The target was a phosphoesterase from Ruminococcus, and the binder was an 86-residue minibinder.

Target sequence: MRIIAMSDSHGNAYALKKIFERTKDTGDIFVHLGDGQRELDLMRAEYPSLEIHHVAGNCDYGSVSPNFEVIPCGDTKILITHGHIYGINYGRETLRCTAQNFGCKVALFGHTHCRYEGYEDGVYLMNPGSCSCPRDFNKPSYGFVDITPNGIITNIVDLD

Starting binder sequence: MSALKEMLIDLLYDMTMANNARKYYDAVKKGKKVAKVAKKKHPRLGKKLEDAVDNFEDEIKKGYKDDIYKAIAGVTAVIVKLLKAE

Backbone model:
Amino acid sequence: MRIIAMSDSHGNAYALKKIFERTKDTGDIFVHLGDGQRELDLMRAEYPSLEIHHVAGNCDYGSVSPNFEVIPCGDTKILITHGHIYGINYGRETLRCTAQNFGCKVALFGHTHCRYEGYEDGVYLMNPGSCSCPRDFNKPSYGFVDITPNGIITNIVDLD
Amino acid sequence: MSALKEMLIDLLYDMTMANNARKYYDAVKKGKKVAKVAKKKHPRLGKKLEDAVDNFEDEIKKGYKDDIYKAIAGVTAVIVKLLKAE
């Protein structure tokens, strides 16, 4: 099973379109980690057969999306959040402990516009970076998580 | 699992899911109840939870979204510290 993760598109529908066109045939679940609801809604209309999840970011004004979701993926659960309600700019401990207490082996987050991959106390943590406006001297990016019988693999990919 | 640990996980869920005024005030009410129980077993951390919940209530009344989010982060941080102590 492959989860495609994108975040912080901030009005850039073309960035999302590129990700969906590249990944529509290989991805099983598509998640947007916040701050891009308007352009994601355009992608929902264009790709109606895809399983698309969205969590609200701090800039998603008036959104009805949840701040957080737990997605079952086989015998594993994945927590998705934007991360602002866990103080993600100041550390990842609150998010990691939340994931542990909800029985999630993976936590996906955004908000910082900076790529992150880590494994801490039984939880894989990934921020795919911003697909539009990164803040970490990297190119725009997205990520994926592979859930296999042999383990969990995270990857972050340059959009261009 | 202890009764307090179960209450803390339940509160953490409510804090995470709160996205409108009704859910905010429901989370405040539950948070005050959990803090009272937490103070009996963990006096210092339970007091910090009480203070974080009181601050969250104050920020809800002021109505600025970014400050409300920061207050939620304050509550969730104390909840996970209490969960580690359990």
């Amino acid at each position: 099973m492959r989860i495609i993760a994108m975040s912080d598109s901030h009005g850039n529908a073309y960035a999302l379109k590129k990700i969906f066109e590249r990944t529509k045939d290989t991805g099983d679940i598509f998640v947007h980690l916040g701050d891009g609801q308007r352009e994601l809604d355009l992608m929902r209309a264009e790709y109606p057969s895809l399983e698309i999840h969205h969590v609200a970011g701090n800039c998603d004004y008036g959104s009805v999306s949840p701040n957080f979701e737990v997605i079952p993926c086989g015998d594993t659960k994945i927590l998705i959040t934007h991360g602002h309600i866990y103080g993600i700019n100041y550390g990842r401990e609150t998010l990691r402990c939340t994931a542990q207490n909800f029985g999630c082996k993976v936590a996906l987050f955004g908000h910082t516009h900076c790529r992150y991959e880590g494994y801490e106390d039984g939880v894989y943590l990934m921020n795919p970076g911003s697909c539009s406006c990164p803040r970490d001297f990297n190119k725009p990016s997205y990520g994926f998580v592979d859930i296999t019988p042999n383990g969990i693999i995270t990857n972050i990919v340059d959009l261009d | 699992m202890s009764a307090l640990k179960e209450m803390l996980i339940d509160l953490l869920y409510d804090m995470t899911m709160a996205n409108n005024a009704r859910k905010y005030y429901d989370a405040v009410k539950k948070g005050k109840k959990v803090a009272k129980v937490a103070k009996k077993k963990h006096p210092r951390l339970g007091k910090k939870l009480e203070d974080a919940v009181d601050n969250f209530e104050d920020e809800i009344k002021k109505g600025y979204k970014d400050d409300i989010y920061k207050a939620i982060a304050g509550v969730t941080a104390v909840i996970v510290k209490l969960l580690k102590a359990e």

Every structure and outcome described here is a prediction model's view of the interface, not a laboratory measurement.

## Design 1: T16->H + K84->D

The first design carried T16->H in helix 1 and K84->D in helix 4 of the binder. Predicted binding was much weaker than for the parent, the best design so far, which here was the starting binder and was kept. T16 had made a backbone hydrogen bond to the target's N67, a hydrogen bond to its Y86, and contacts with its F68 and I85. H16 kept all but the backbone bond and also reached the target's T98. K84 had formed a salt bridge with the target's E93; D84 placed a second negative charge beside it. That repulsion probably contributed, though the two mutations were not separated.

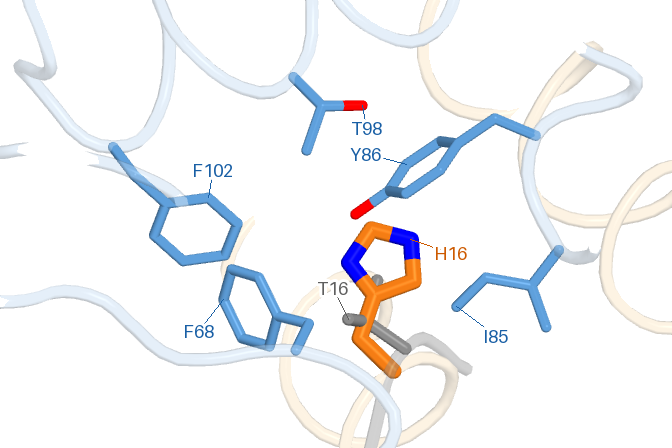
Close-up of T16->H, with the old side chain in gray, the new one in orange and the target's F68, I85, Y86, T98 and F102 in blue. Each close-up shows one of several predicted models, with close polar atoms joined by dashes; the description keeps to bonds found in a majority of the models.

## Design 2: L83->Q + K84->Q

This design changed two neighbors near the end of helix 4, L83->Q and K84->Q. Predicted binding was weaker, and the parent was retained. L83 had lain against the target's N101, and Q83 hydrogen-bonded to it instead. At position 84, the salt bridge with the target's E93 gave way to an uncharged hydrogen bond. Losing the positive charge opposite E93 may explain the drop, but L83->Q could have shared in it.

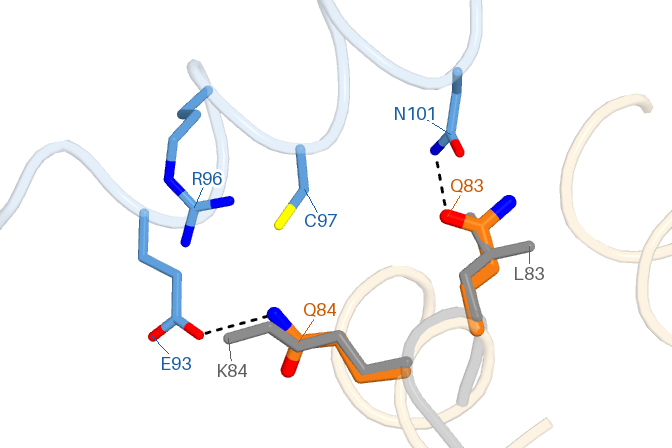
Close-up of K84->Q and L83->Q beside the target's E93, R96, C97 and N101.

## Design 3: A35->L + I79->L

Here A35->L in helix 2 was combined with I79->L in helix 4. Predicted binding was stronger, so this design became the new parent. Neither position had a steady contact with the target before or after the change, so the contacts do not explain the gain. Both new residues were nonpolar: A35->L added bulk, while I79->L exchanged side chains of equal size.

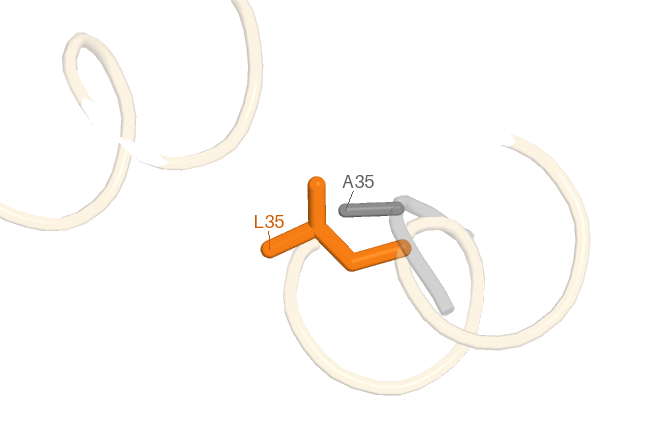
Close-up of A35->L, where no target residue lies near enough to be drawn.

## Design 4: T16->G + Y24->L + R44->K

Three mutations were made together: T16->G in helix 1, Y24->L in helix 2 and R44->K in helix 3. The result was stronger predicted binding and another new parent. G16 gave up the threonine's contacts with the target's F68 and I85 and its hydrogen bond to Y86, but its backbone now bonded with the backbones of N67 and F68. The binder's M15 and A18 also gained backbone hydrogen bonds to N67. L24 touched N67 only lightly, and K44 stayed clear of the target. With no side chain at position 16, the two backbones may have had room to meet, though the gain cannot be assigned to one mutation.

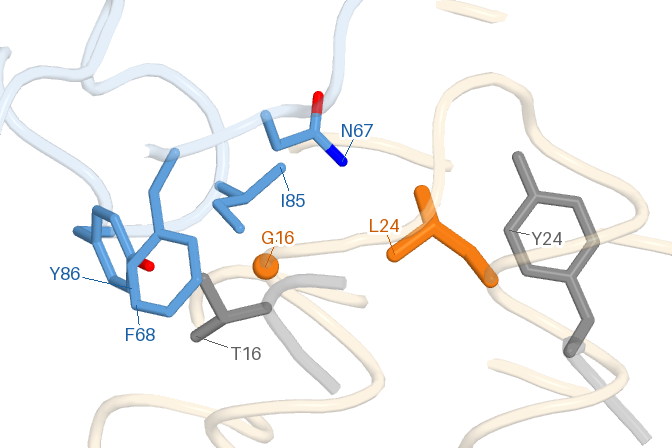
Close-up of T16->G and Y24->L near the target's N67, F68, I85 and Y86.

## Design 5: Y13->L + Y69->H + T76->P

Y13->L in helix 1 was joined by Y69->H and T76->P in helix 4. Predicted binding was weaker, leaving the parent in place. L13 still met the target's F68 and F102, as Y13 had. H69 kept the tyrosine's contact with the target's N58 but lost H84. T76 had hydrogen-bonded to the backbone of the target's I85 and touched Y86; P76 kept only the Y86 contact. The lost interaction with I85, with nothing replacing it, is one plausible cause among three changes.

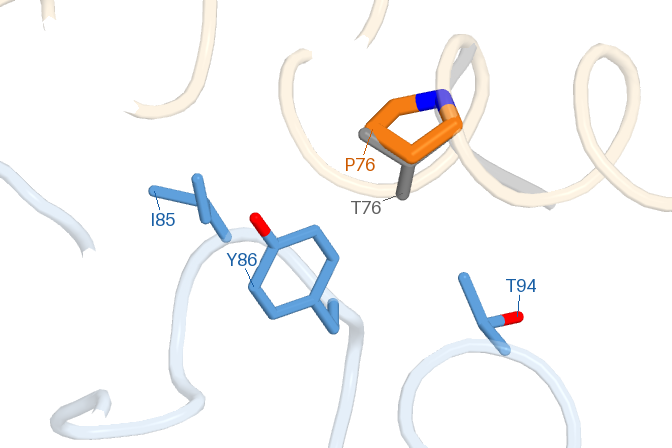
Close-up of T76->P with the target's I85, Y86 and T94.

## Design 6: L24->F + L83->R

L24->F in helix 2 was paired with L83->R in helix 4. Predicted binding was essentially unchanged, and the parent was not replaced. F24 reached the target's I85, where L24 had only grazed N67. R83 kept the leucine's contact with the target's N101 and added a hydrogen bond to it. Elsewhere, the binder's I9 lost its contact with F102, and M15 and A18 lost their backbone bonds to N67. These gains and losses may have offset one another.

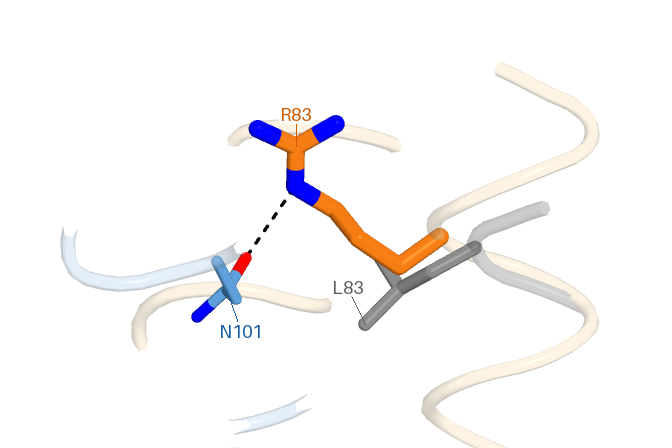
Close-up of L83->R beside the target's N101.

## Design 7: Y69->N + A73->N + V80->S

All three mutations, Y69->N, A73->N and V80->S, fell in helix 4. Predicted binding was much weaker, and the parent stood. N69 kept contact with the target's H84 but not N58. N73 formed hydrogen bonds to the backbones of H84 and I85, where A73 had made only slight contacts. S80 still touched the target's T94 and C97, as V80 had. Replacing nonpolar surface with polar groups at positions 73 and 80 may have cost more than the new hydrogen bonds returned.

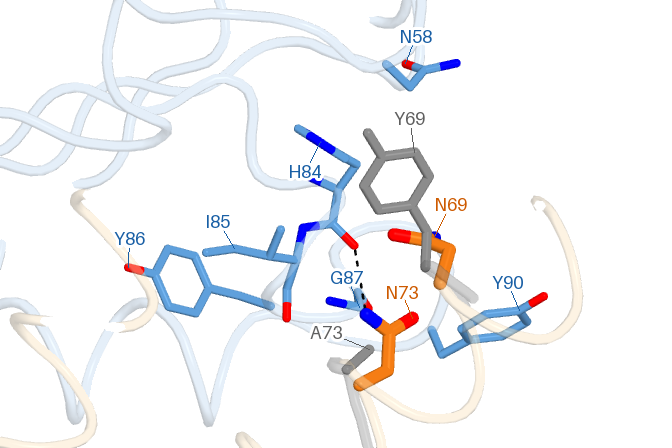
Close-up of A73->N and Y69->N around the target's N58, H84, I85, Y86, G87 and Y90.

## Design 8: L12->F + Y69->F

This design placed phenylalanine at two positions, L12->F in helix 1 and Y69->F in helix 4. Predicted binding was much weaker, and the parent was unchanged. L12 had rested against the target's F102; F12 did too, and also reached Y86 and T98. F69 kept both tyrosine contacts, with the target's N58 and H84, but lacked the hydroxyl group. The larger ring at position 12 may have crowded its surroundings, since backbone bonds from G16 and A18 to the target were lost.

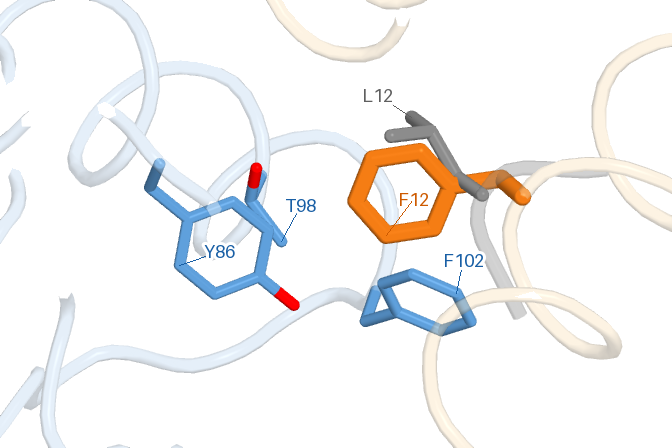
Close-up of L12->F against the target's Y86, T98 and F102.

## Design 9: K5->S + L12->V

Both mutations, K5->S and L12->V, lay in helix 1. Predicted binding was weaker, so the parent carried on. K5 had only brushed the target's N101, and S5 made no steady contact. V12 still met the target's F102, as L12 had. Valine is smaller than leucine and may have filled the space beside F102 less well, but the loss of K5 could also have mattered.

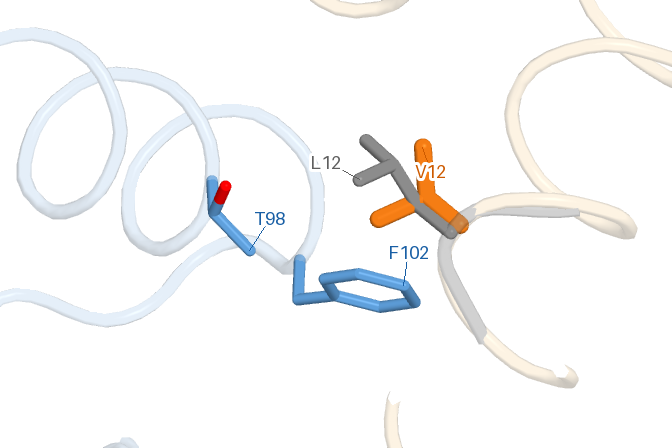
Close-up of L12->V with the target's T98 and F102.

## Design 10: K5->Y + Y13->I + G16->N

Helix 1 received three mutations, K5->Y, Y13->I and G16->N. Predicted binding was much weaker, and the parent was kept. Y5 touched the target's N101 as lightly as K5 had. I13 held on to F102 but lost the tyrosine's contact with F68. N16 met the target's F68, I85 and Y86 and hydrogen-bonded to Y86, but the backbone bonds made by G16 disappeared, along with those of M15 and A18. The added bulk at position 16 may have kept the backbones apart.

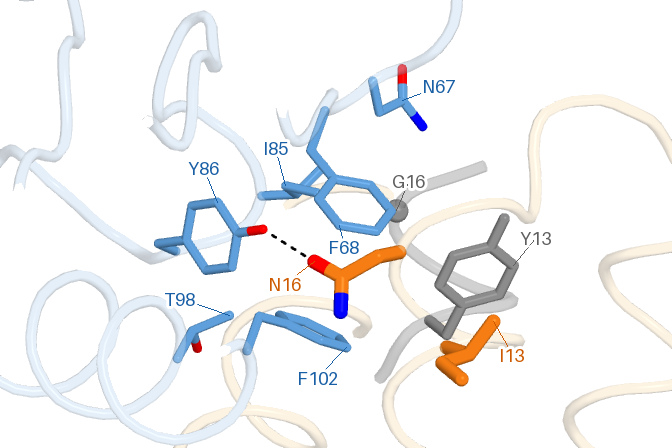
Close-up of G16->N and Y13->I near the target's N67, F68, I85, Y86, T98 and F102.

## Design 11: Y69->E + V80->Y

Y69->E and V80->Y were both in helix 4. Predicted binding was much weaker, and the parent remained. In the parent, Y69 met the target's N58 and H84, and V80 met T94 and C97. The model did not place the new binder with confidence, so no new contacts can be described. Tyrosine is far bulkier than valine and may not have fitted at position 80; the negative charge at 69 is an equally open explanation.

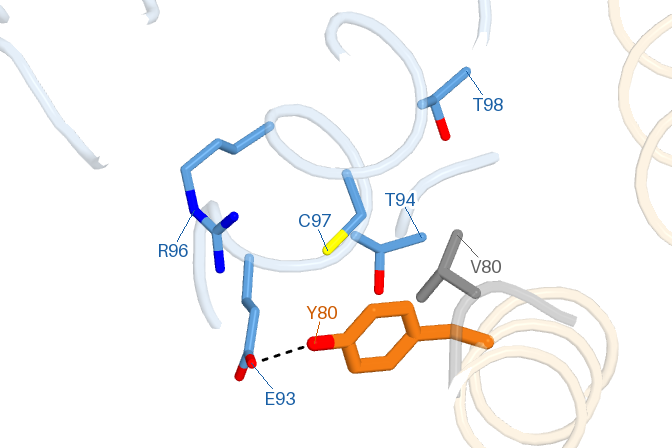
Close-up of V80->Y with the target's E93, T94, R96, C97 and T98.

## Design 12: K65->V + I72->V + V80->A

Three more helix 4 positions changed: K65->V, I72->V and V80->A. Predicted binding was about level with the parent, which was retained. V65 lost the lysine's contact and hydrogen bond with the target's Y61. V72 stayed against I85, and A80 stayed against T94 and C97. Both of those positions remained small and nonpolar, which may be why the changes were tolerated.

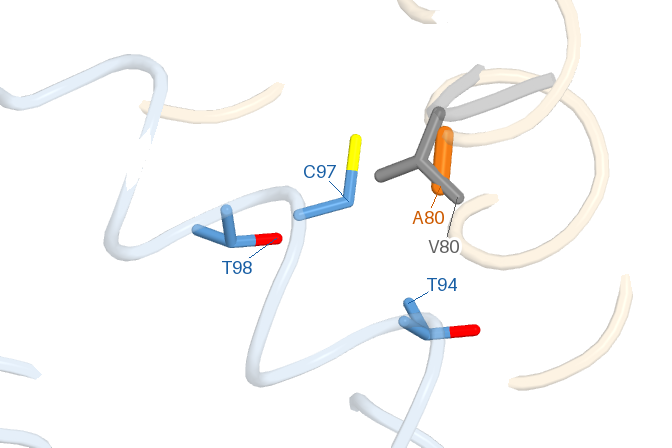
Close-up of V80->A beside the target's T94, C97 and T98.

## Design 13: L24->F + V80->F

L24->F in helix 2 was combined with V80->F in helix 4. Predicted binding was much weaker, and the parent held its place. L24 had barely reached the target's N67, while V80 had lain against T94 and C97. No reliable placement emerged for the new pair. Because L24->F had made little difference alongside L83->R, suspicion falls on the large ring at position 80, without proof.

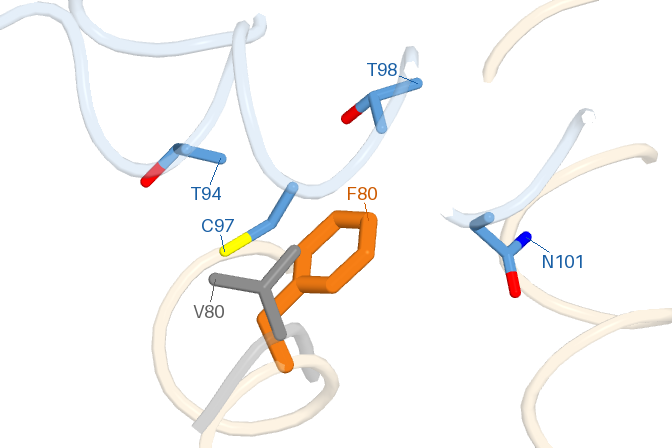
Close-up of V80->F with the target's T94, C97, T98 and N101.

## Design 14: G16->L + L83->A

G16->L in helix 1 was made with L83->A in helix 4. Predicted binding was much weaker, and the parent did not change. L16 kept a backbone hydrogen bond to the target's N67 and gained contacts with F68, I85 and Y86, but the backbone bonds of M15 and A18 to N67 were lost. A83 only skimmed N101, which L83 had covered. Too much bulk at position 16 and too little at 83 are both plausible causes.

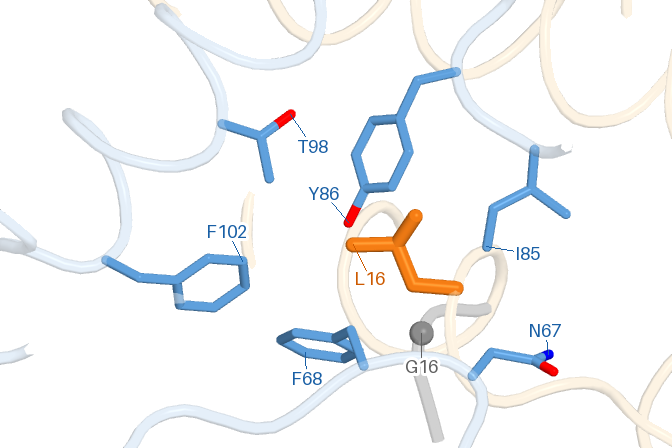
Close-up of G16->L among the target's N67, F68, I85, Y86, T98 and F102.

## Design 15: P43->K + T76->L

P43->K in helix 3 was paired with T76->L in helix 4. Predicted binding was stronger, and this design became the new parent. Position 43 had no steady target contact either way. T76 had hydrogen-bonded to the backbone of the target's I85 and touched Y86; L76 gave up that bond but lay against both residues. The binder's A73 also gained a backbone-to-backbone hydrogen bond with I85. Leucine's larger nonpolar side chain probably suited I85, although P43->K was not tested apart from it.

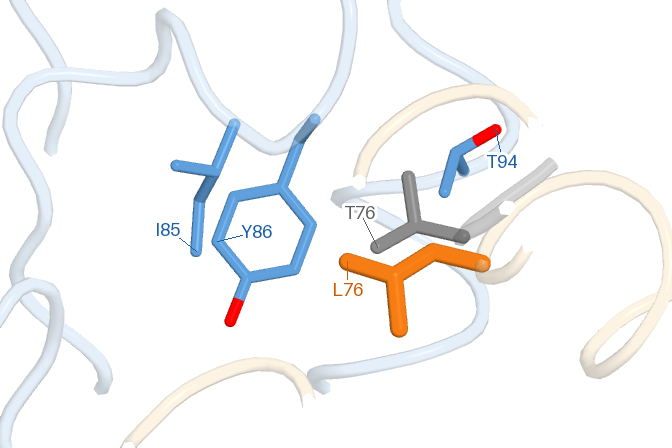
Close-up of T76->L against the target's I85, Y86 and T94.

## Design 16: A18->L + Y69->L + V80->N

A18->L, in the loop after helix 1, accompanied Y69->L and V80->N in helix 4. Predicted binding was much weaker, and the parent was kept. L18 formed a backbone hydrogen bond to the target's N67, which A18 had only lightly touched. L69 retained H84 but lost N58. N80 hydrogen-bonded to T98 and N101 and still met C97, but lost T94. Elsewhere, I72 and A73 lost their interactions with I85. Polar asparagine may have been a poor substitute for valine, though three changes were involved.

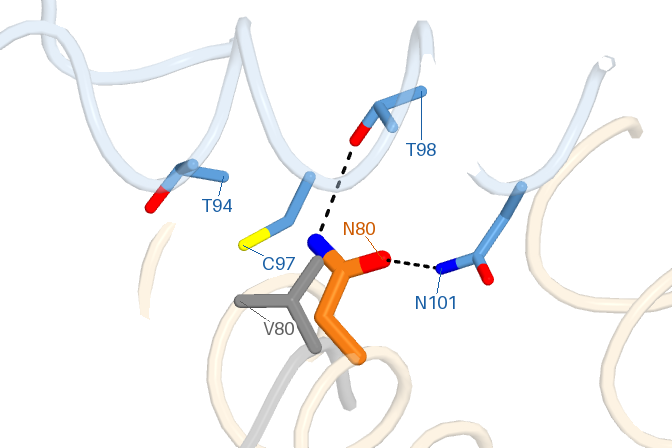
Close-up of V80->N with the target's T94, C97, T98 and N101.

## The best design

Design 15 was the best overall, with much stronger predicted binding than the starting binder. It combined T16->G, Y24->L, A35->L, P43->K, R44->K, T76->L and I79->L.

Final binder sequence: MSALKEMLIDLLYDMGMANNARKLYDAVKKGKKVLKVAKKKHKKLGKKLEDAVDNFEDEIKKGYKDDIYKAIAGVLAVLVKLLKAE

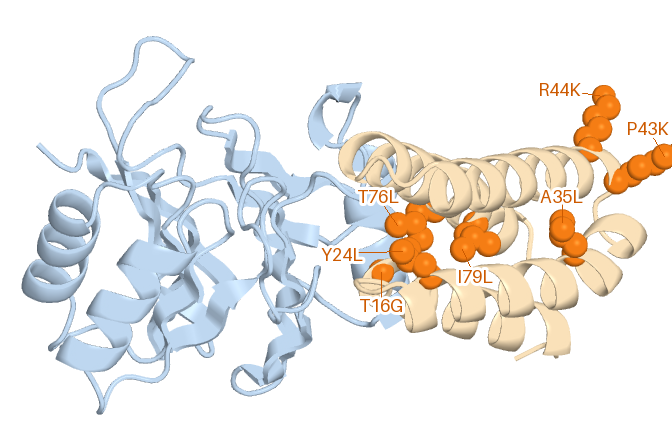
The whole final complex, with the target in pale blue, the binder in pale orange and the side chains that differ from the start as orange spheres.

## What this target favors in a binder

The predictions favor two helices that share the work. On helix 1, L12 and Y13 cover the target's F102, and Y13 also meets F68. Both larger and smaller nonpolar replacements at 12, and leucine or isoleucine at 13, came with weaker predicted binding. Position 16 seems best kept very small: glycine appeared in a stronger design, while histidine, asparagine and leucine all appeared in much weaker ones.

On helix 4, Y69 is best left as tyrosine beside the target's N58 and H84, since all five replacements accompanied losses. Position 76 favors leucine against I85 and Y86, and proline is best avoided. Position 80 calls for a small nonpolar side chain near T94 and C97; alanine was tolerated, but designs with aromatic or polar residues there did much worse. Position 84 favors a positive charge facing E93. At 83, leucine or arginine served beside N101, while glutamine and alanine appeared only in weaker designs.

Most of these mutations were made in combination, so each preference is a well-supported guess rather than an isolated effect. The gains that came with changes away from the target remain unexplained by contacts.